The binder covered an acid-rich surface of a Bacillota peptide deformylase, made up of one face of a helix, neighbouring strands and a short loop.

Target sequence: MAIRKILHEGDPTLLKKSRRVKRFDDRLATLADDMIETMYDSDGVGLAAPQVGVLRRLFVMDVMDSEGEEEPVIFVNPEIIAEDGVQRGIEGCLSLPGLVGVVSRPLTVTIRAQDIDGEYFEETYTGLAARCVCHETDHLDGILYRRRSETVLCTREEYEEEVRRKAEIEAARQEEGDASDDDTVSELSADEECHDAMPEDEVDA

Starting nanobody, numbered sequentially along its chain: EVQLVESGGGLVQTGDSLRLSCAASGSILHILSMAWFRQAPGKQRELVARVTRRGRTIYADFAKVRFTISRDTAKQTVYLQMSSLRPEDTAVYYCAVRRQRSWYWGQGTQVTVSS

Predicted complex (target, then binder):
Amino acid sequence: MAIRKILHEGDPTLLKKSRRVKRFDDRLATLADDMIETMYDSDGVGLAAPQVGVLRRLFVMDVMDSEGEEEPVIFVNPEIIAEDGVQRGIEGCLSLPGLVGVVSRPLTVTIRAQDIDGEYFEETYTGLAARCVCHETDHLDGILYRRRSETVLCTREEYEEEVRRKAEIEAARQEEGDASDDDTVSELSADEECHDAMPEDEVDA
Amino acid sequence: EVQLVESGGGLVQTGDSLRLSCAASGSILHILSMAWFRQAPGKQRELVARVTRRGRTIYADFAKVRFTISRDTAKQTVYLQMSSLRPEDTAVYYCAVRRQRSWYWGQGTQVTVSS
């Protein structure tokens, strides 16, 4: 098992569609194992093959709940076959290091895929796992989450600072009386102010 | 096919320590969890400890204090360090690995703890 280099935004490979896997051989198995190790080395919960420079329809995922009893799952030739509901929350990407943005996804997805031996399975995911499935499936179609972000991407530090500022404002309102019940995470934590100084023309094109 | 080779079992006395090891070979790609189970005479096979692919450990209540599971990912080898052994720890200890969606089992190694 080896750590593979993660490609970053700006690499044209990340914008290409990946091809279906036809051969379920030892090379595919080695790639999937390397991707799991690479994902863990980077503290990720998902990784798609294009992110390591391989244009095949394969991604790996391990969304830890509380005690880490879940195992990584390998999705070959994945297809989202059903979606339900909506969730809004932050996303980050190993190919856009240090940045976050707010993205809306289905709350629940049903995915059909093959395992590493080519056997078909279907699973239904909700919440963070559903978000990860959508995020990684997008990579296979050359779609980076920046394209879907409802906010201008900002650093995680800028995001955390904004969350703290909003919490301080809300705490002050509660000490003065009736606090407003509002959707604090989705709007303020994702505000566009987290990058007033970043020139948008600096993205390599 | 994955193959499991267990070692380290034997006859010991109450209070002794033992270290079990199990090396996986053959189709070792995509080994996820590695675990130790045990089966005492007349009882159901039970989990002793499990280590996930990510390296998190899960222990049965009886094992939490006295036993330590670890894995060497490079060798695909799982270890069980057992200390302060008691006669009730007498069992056949089975190495197990999860590959993909299935569990695979070793032949077992006998641990016998005498009074």

All structures and binding outcomes here came from computer prediction, with nothing measured at the bench. Each mutant was built on the current lead, initially this nanobody, and compared with it.

## Mutant 1

L29→A/S33→T/R54→I was predicted to be harmful. In CDR1, L29 had rested on the target helix and S33 had hydrogen-bonded to target E71; in CDR2, R54 had lain against target Y40 and M64. The mutant could not be placed reliably, leaving the cause unclear.

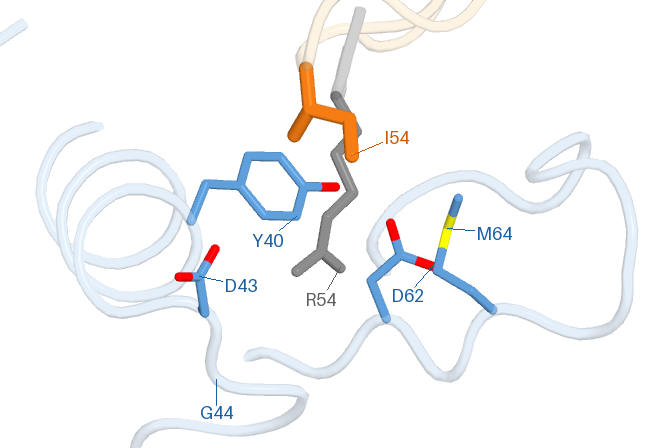
R54→I is overlaid on the earlier pose near target Y40, G44 and M64, with the old side chain gray, the new one orange and target residues blue. Here and below, any dashes link polar atoms that lie close in one sampled model; the description keeps to bonds found in a majority of the models.

## Mutant 2

R53→L/R54→W/Q100→R was predicted to be very harmful. R53 had formed salt bridges with target D33 and E37, and Q100, in CDR3, had hydrogen-bonded to target D117. Without a dependable pose, no single change could be blamed.

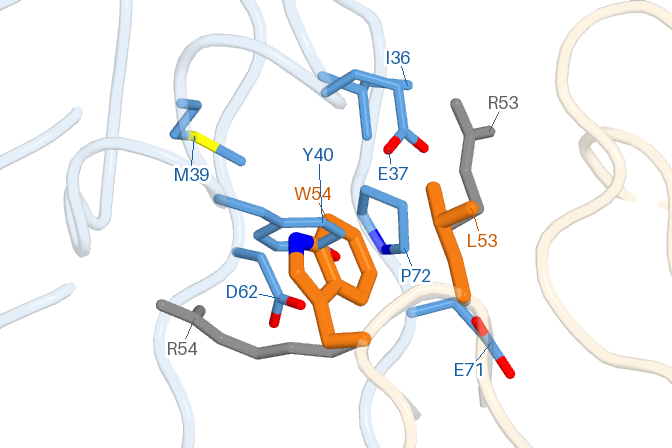
R53→L and R54→W are overlaid on the earlier pose near target I36, E37 and Y40.

## Mutant 3

L32→Y/R98→N/Q100→K appeared harmless in the prediction, but brought no gain. Y32 hydrogen-bonded to target D33, K100 paired with target D117, and N98 only grazed target E71. The binder shifted and its R50 lost a salt bridge to target E69, perhaps offsetting the new bonds. The lead stayed.

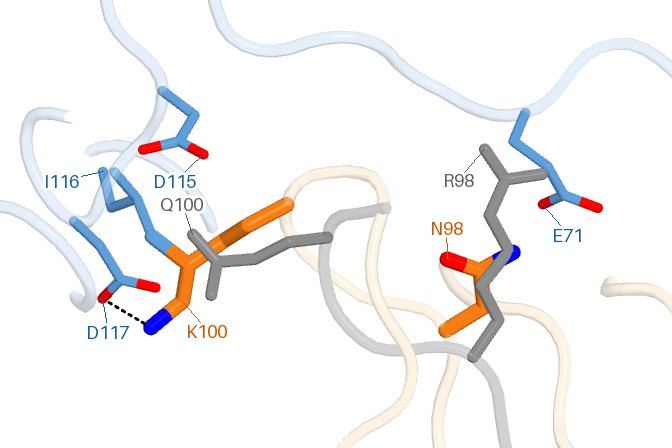
R98→N and Q100→K appear with target E71, I116 and D117.

## Mutant 4

On its own, R50→T was predicted to be harmful. This CDR2 arginine had formed salt bridges with target E69 and E71. The new pose was uncertain, but a short, neutral threonine probably could not replace a long, positive side chain among those acids.

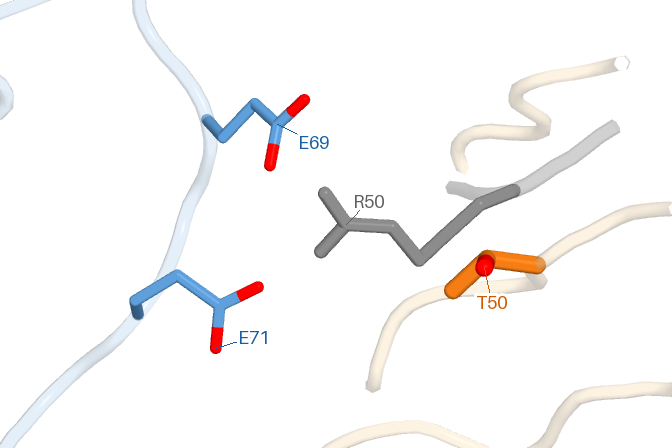
R50→T is shown beside target E69 and E71.

## Mutant 5

The prediction for L29→I/R50→I/Q100→L was strongly harmful, and no trustworthy pose emerged. Aliphatic side chains could supply neither R50's salt bridges nor Q100's hydrogen bond. That fitted the result of mutant 4, although the three changes were not separated.

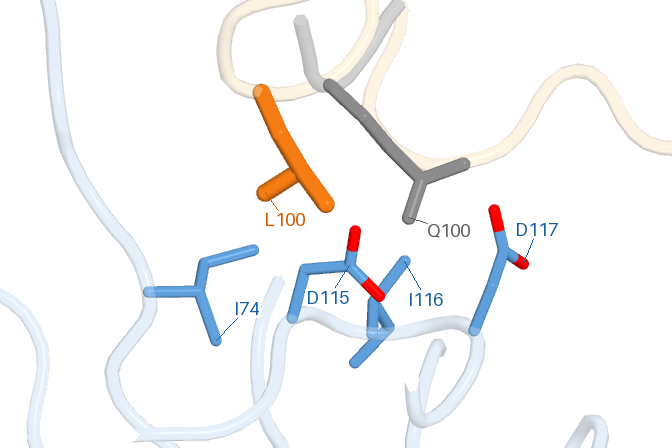
Q100→L is drawn with target D115, I116 and D117.

## Mutant 6

S33→Y/R56→H/R101→L was predicted to do harm. R56 had touched target M64, and R101 had paired with target E123. Losing that charge, or crowding target E71 with tyrosine, might have mattered, but the pose was too uncertain to tell.

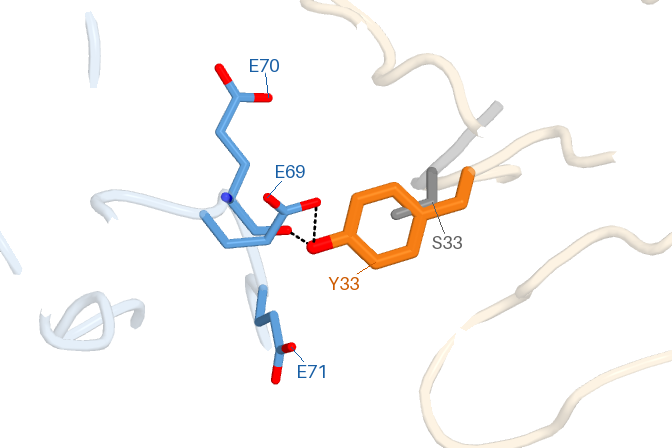
S33→Y is shown near target E69, E70 and E71.

## Mutant 7

T52→D, a single CDR2 change, came out as harmful in the prediction. Threonine had packed against target E71. Aspartate put a negative charge beside a run of glutamates, so repulsion was a reasonable inference, though no reliable pose confirmed it.

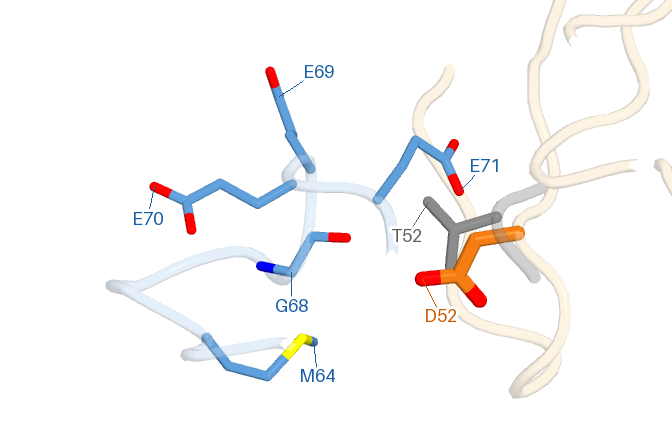
T52→D is overlaid on the earlier pose near target E69, E70 and E71.

## Mutant 8

R53→W was predicted to be very helpful and became the current lead. Arginine's salt bridges disappeared, but tryptophan packed against target M1, D33, I36, E37 and Y40 and hydrogen-bonded to E37. Its broad ring probably covered this partly hydrophobic patch better while still donating a hydrogen bond. The gain came despite binder L32 loosening its hold on target E71 and P72.

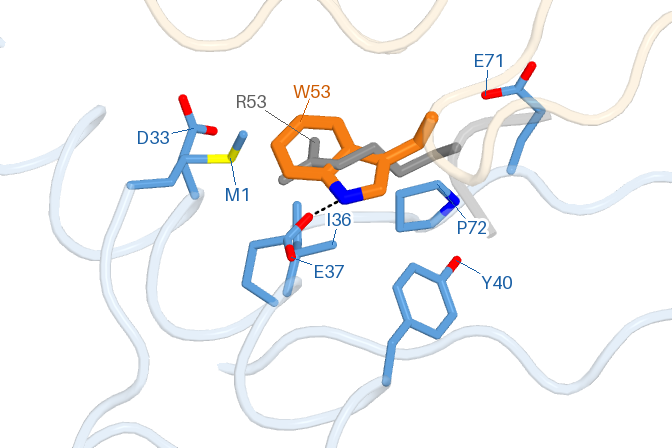
R53→W appears among target M1, D33, I36, E37 and Y40.

## Mutant 9

H30→G/R54→Q/I58→V was predicted to be harmless, and the lead was unchanged. G30 kept a backbone hydrogen bond to target D33 but gave up histidine's packing on target I74 and I116. Q54 still touched target Y40, while V58 lost a marginal contact with target E69. The contacts did not explain why these losses cost nothing.

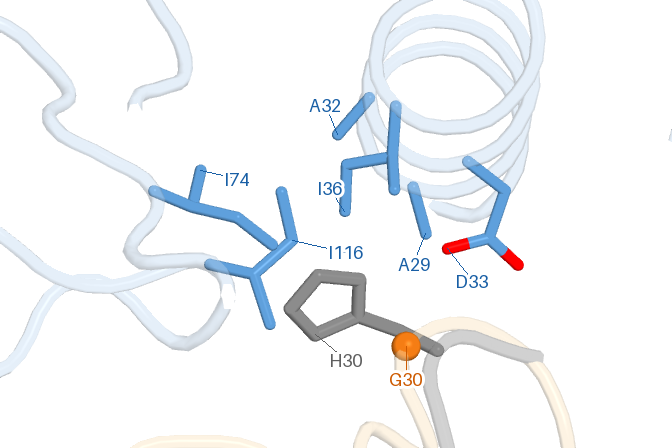
H30→G is shown with target D33, I74 and I116.

## Mutant 10

Trimming CDR1 with L29→S/L32→A/S33→G was predicted to be harmful. S29 only brushed the helix, where leucine had packed on target D26 and A29. A32 touched target P72, but G33 lost the hydrogen bond to target E71, and binder R50 lost its salt bridge there. Reduced contact at both sites plausibly contributed.

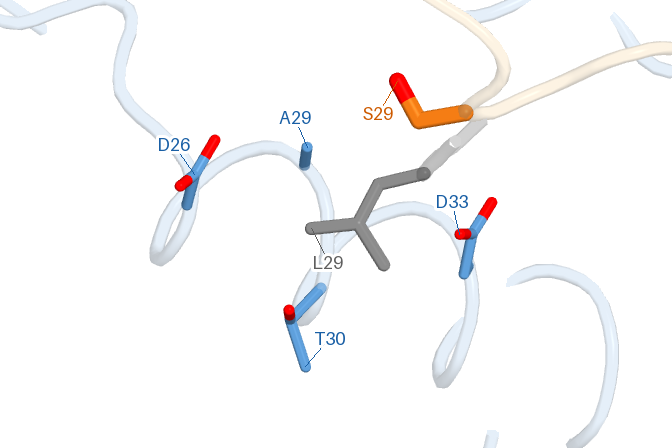
L29→S is drawn beside target D26, A29 and D33.

## Mutant 11

R54→Q alone was predicted to be very harmful. Glutamine kept the contact with target Y40 and added one with target E70, so the contacts offered no explanation. The same change had been tolerated within mutant 9, suggesting that its effect depended on other residues.

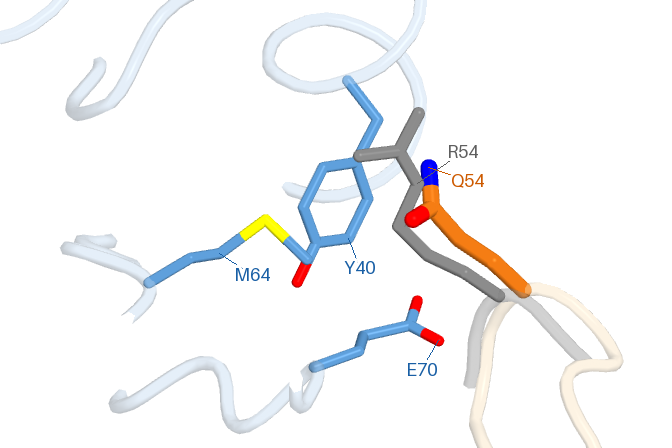
R54→Q appears with target Y40, M64 and E70.

## Mutant 12

H30→N/R54→Q/S102→Y was predicted to be helpful, and all three changes entered the current lead. N30 kept histidine's hydrogen bonds to target D33 and its packing on I74 and I116, and added a bond to the backbone of target A29. Q54 now hydrogen-bonded to target E70. Position 102, in CDR3, made no lasting contact before or after. The compact amide at 30 may have seated CDR1 better, but its effect was not separated from that of Y102.

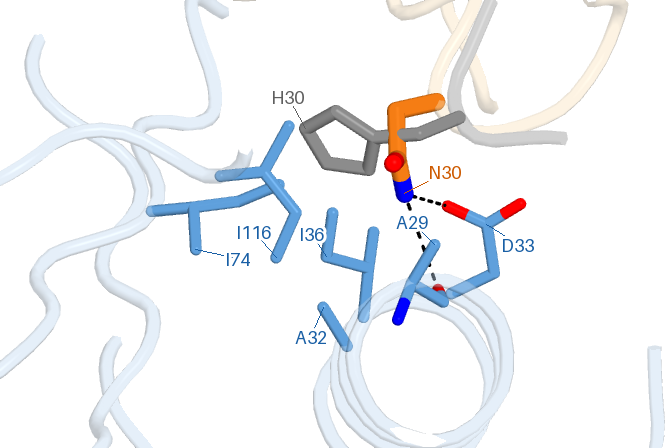
H30→N is shown among target A29, D33, I74 and I116.

## Mutant 13

Q54→Y/R56→N/Q100→M was predicted to be severely harmful and yielded no credible pose. The two glutamines had hydrogen-bonded to target E70 and the backbone of target I116, respectively, whereas R56 had hardly reached the target. Losing the amides was one possible cause.

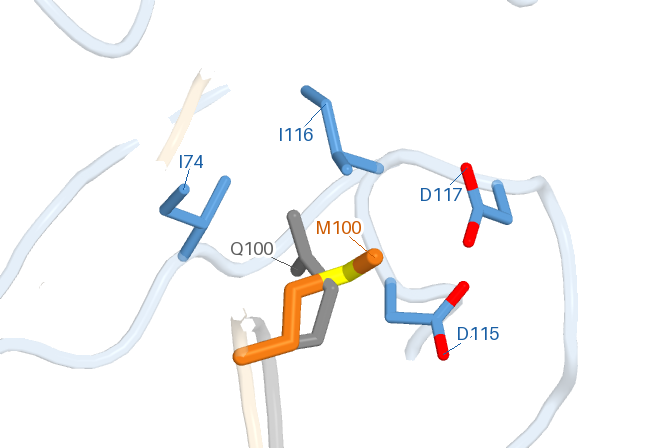
Q100→M is drawn near target D115, I116 and D117.

## Mutant 14

For L29→I/N30→H/R56→N, the predicted effect was very harmful. I29 still packed on the helix, and N56 made no stable contact. Histidine lacked asparagine's bond to the backbone of target A29, and binder W53 lost its bond to target E37. This was consistent with a preference for N30, without proving it.

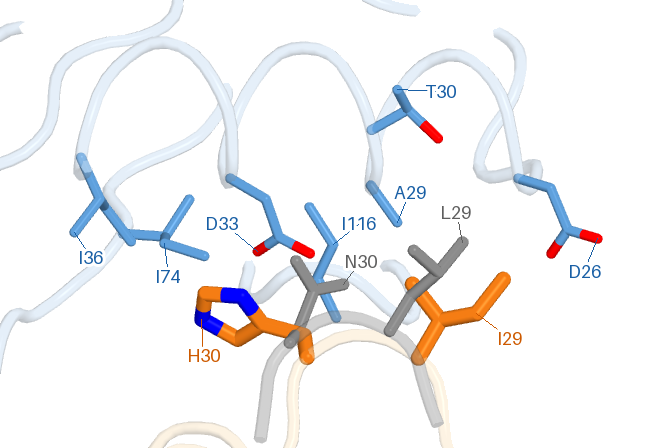
L29→I and N30→H appear with target D26, A29, D33 and I74.

## Mutant 15

L32→M/R50→P/T52→N was predicted to do great harm. In the lead, L32 had touched target P72, R50 had paired with target D65, and T52 had hydrogen-bonded to target E70. The mutant's placement was unreliable; proline removed a charge and may also have distorted the binder's strand.

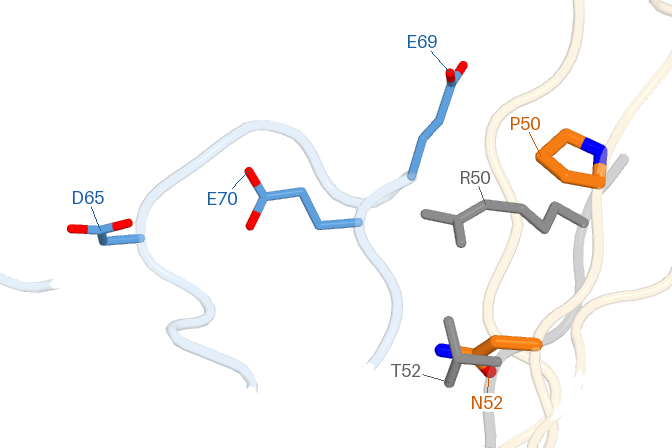
R50→P and T52→N are shown near target D65, E69 and E70.

## Mutant 16

T52→V/R99→Y/Y102→L was also predicted to be very harmful. Valine still touched target E70 but lacked threonine's hydrogen-bonding hydroxyl. Y99 packed on target D115 in place of arginine's salt bridge to D117, and L102 stayed off the target. The binder shifted, pulling L29 and N30 away from target A29, perhaps because those polar anchors were gone.

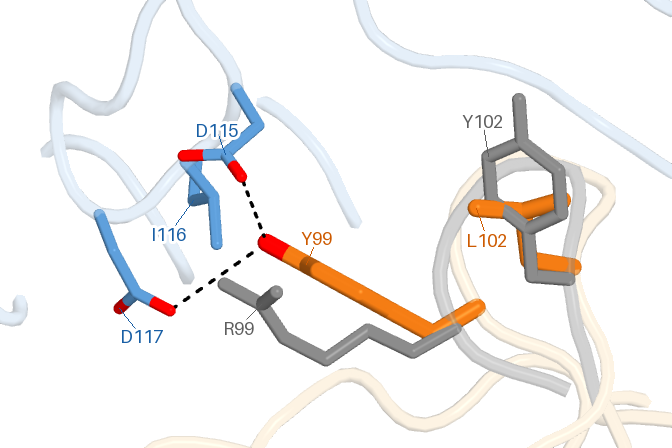
R99→Y and Y102→L appear with target D115, I116 and D117, the old binder overlaid on the new pose.

## Mutant 17

The conservative I58→V was predicted to be harmful. One carbon shorter, valine no longer packed on target E69, and a new salt bridge between binder R98 and target E71 did not compensate. Reach probably mattered in this lead, where isoleucine made firmer contact than it had before mutant 9.

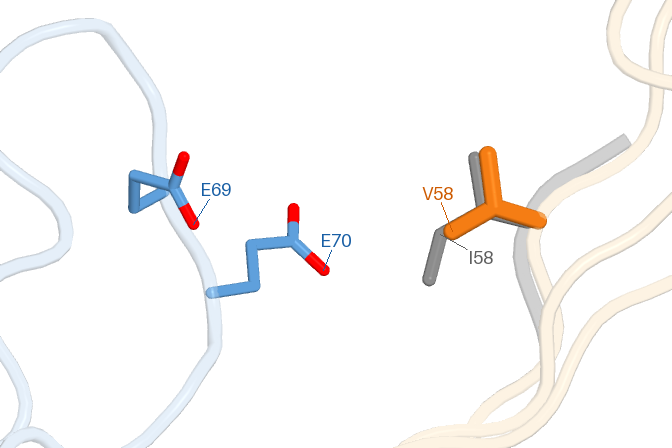
I58→V is drawn beside target E69 and E70.

## Mutant 18

L29→F/W53→F/I58→Y was predicted to be strongly harmful. F29 added contact with target D26, Y58 hydrogen-bonded to the backbone of target G68, and salt bridges formed elsewhere. F53, however, lost tryptophan's packing on target D33 and could not hydrogen-bond to E37. That loss may have outweighed the gains, though it was not tested alone.

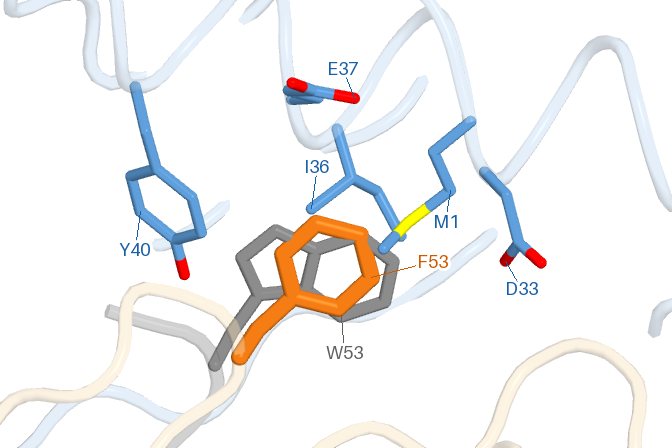
W53→F is shown among target M1, D33, I36, E37 and Y40.

## What the predictions favored

The best design was mutant 12, carrying H30→N/R53→W/R54→Q/S102→Y. It was predicted to bind far better than the starting nanobody, with a moderately confident interface.

Final sequence: EVQLVESGGGLVQTGDSLRLSCAASGSILNILSMAWFRQAPGKQRELVARVTWQGRTIYADFAKVRFTISRDTAKQTVYLQMSSLRPEDTAVYYCAVRRQRYWYWGQGTQVTVSS

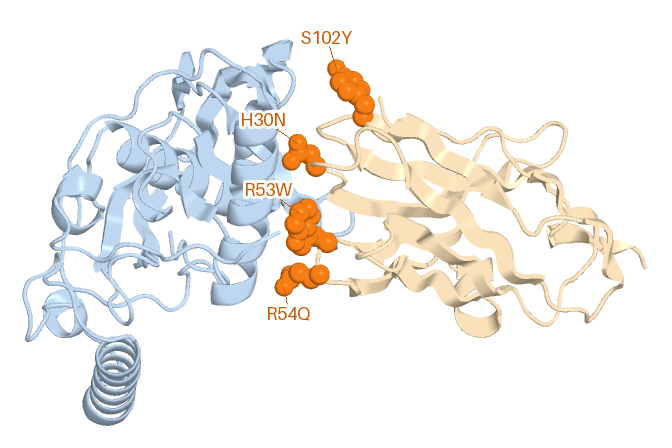
The final complex is shown with the target pale blue, the binder pale orange and the changed side chains as orange spheres.

The predictions most clearly favored tryptophan at binder position 53, a large ring covering target I36 and Y40 while donating a hydrogen bond to E37. Beside the helix, they favored a design with N30 bonding to target A29 and D33, flanked by L29 and L32.

Along the target's acidic stretch, the preferred arrangement was a positive R50, a hydroxyl-bearing T52 and the reach of I58. Q54 suited only some combinations. In CDR3, R99 and R101 paired with target D117 and E123, and Q100 bonded to the backbone of I116, although none was tested alone.

The predictions argued against removing the charge at 50, placing an acid at 52, shortening 58 in the final design, or trimming positions 29, 32 and 33 together. Acidic as this surface was, they favored positive charge only at particular sites, and aromatic packing against the helix.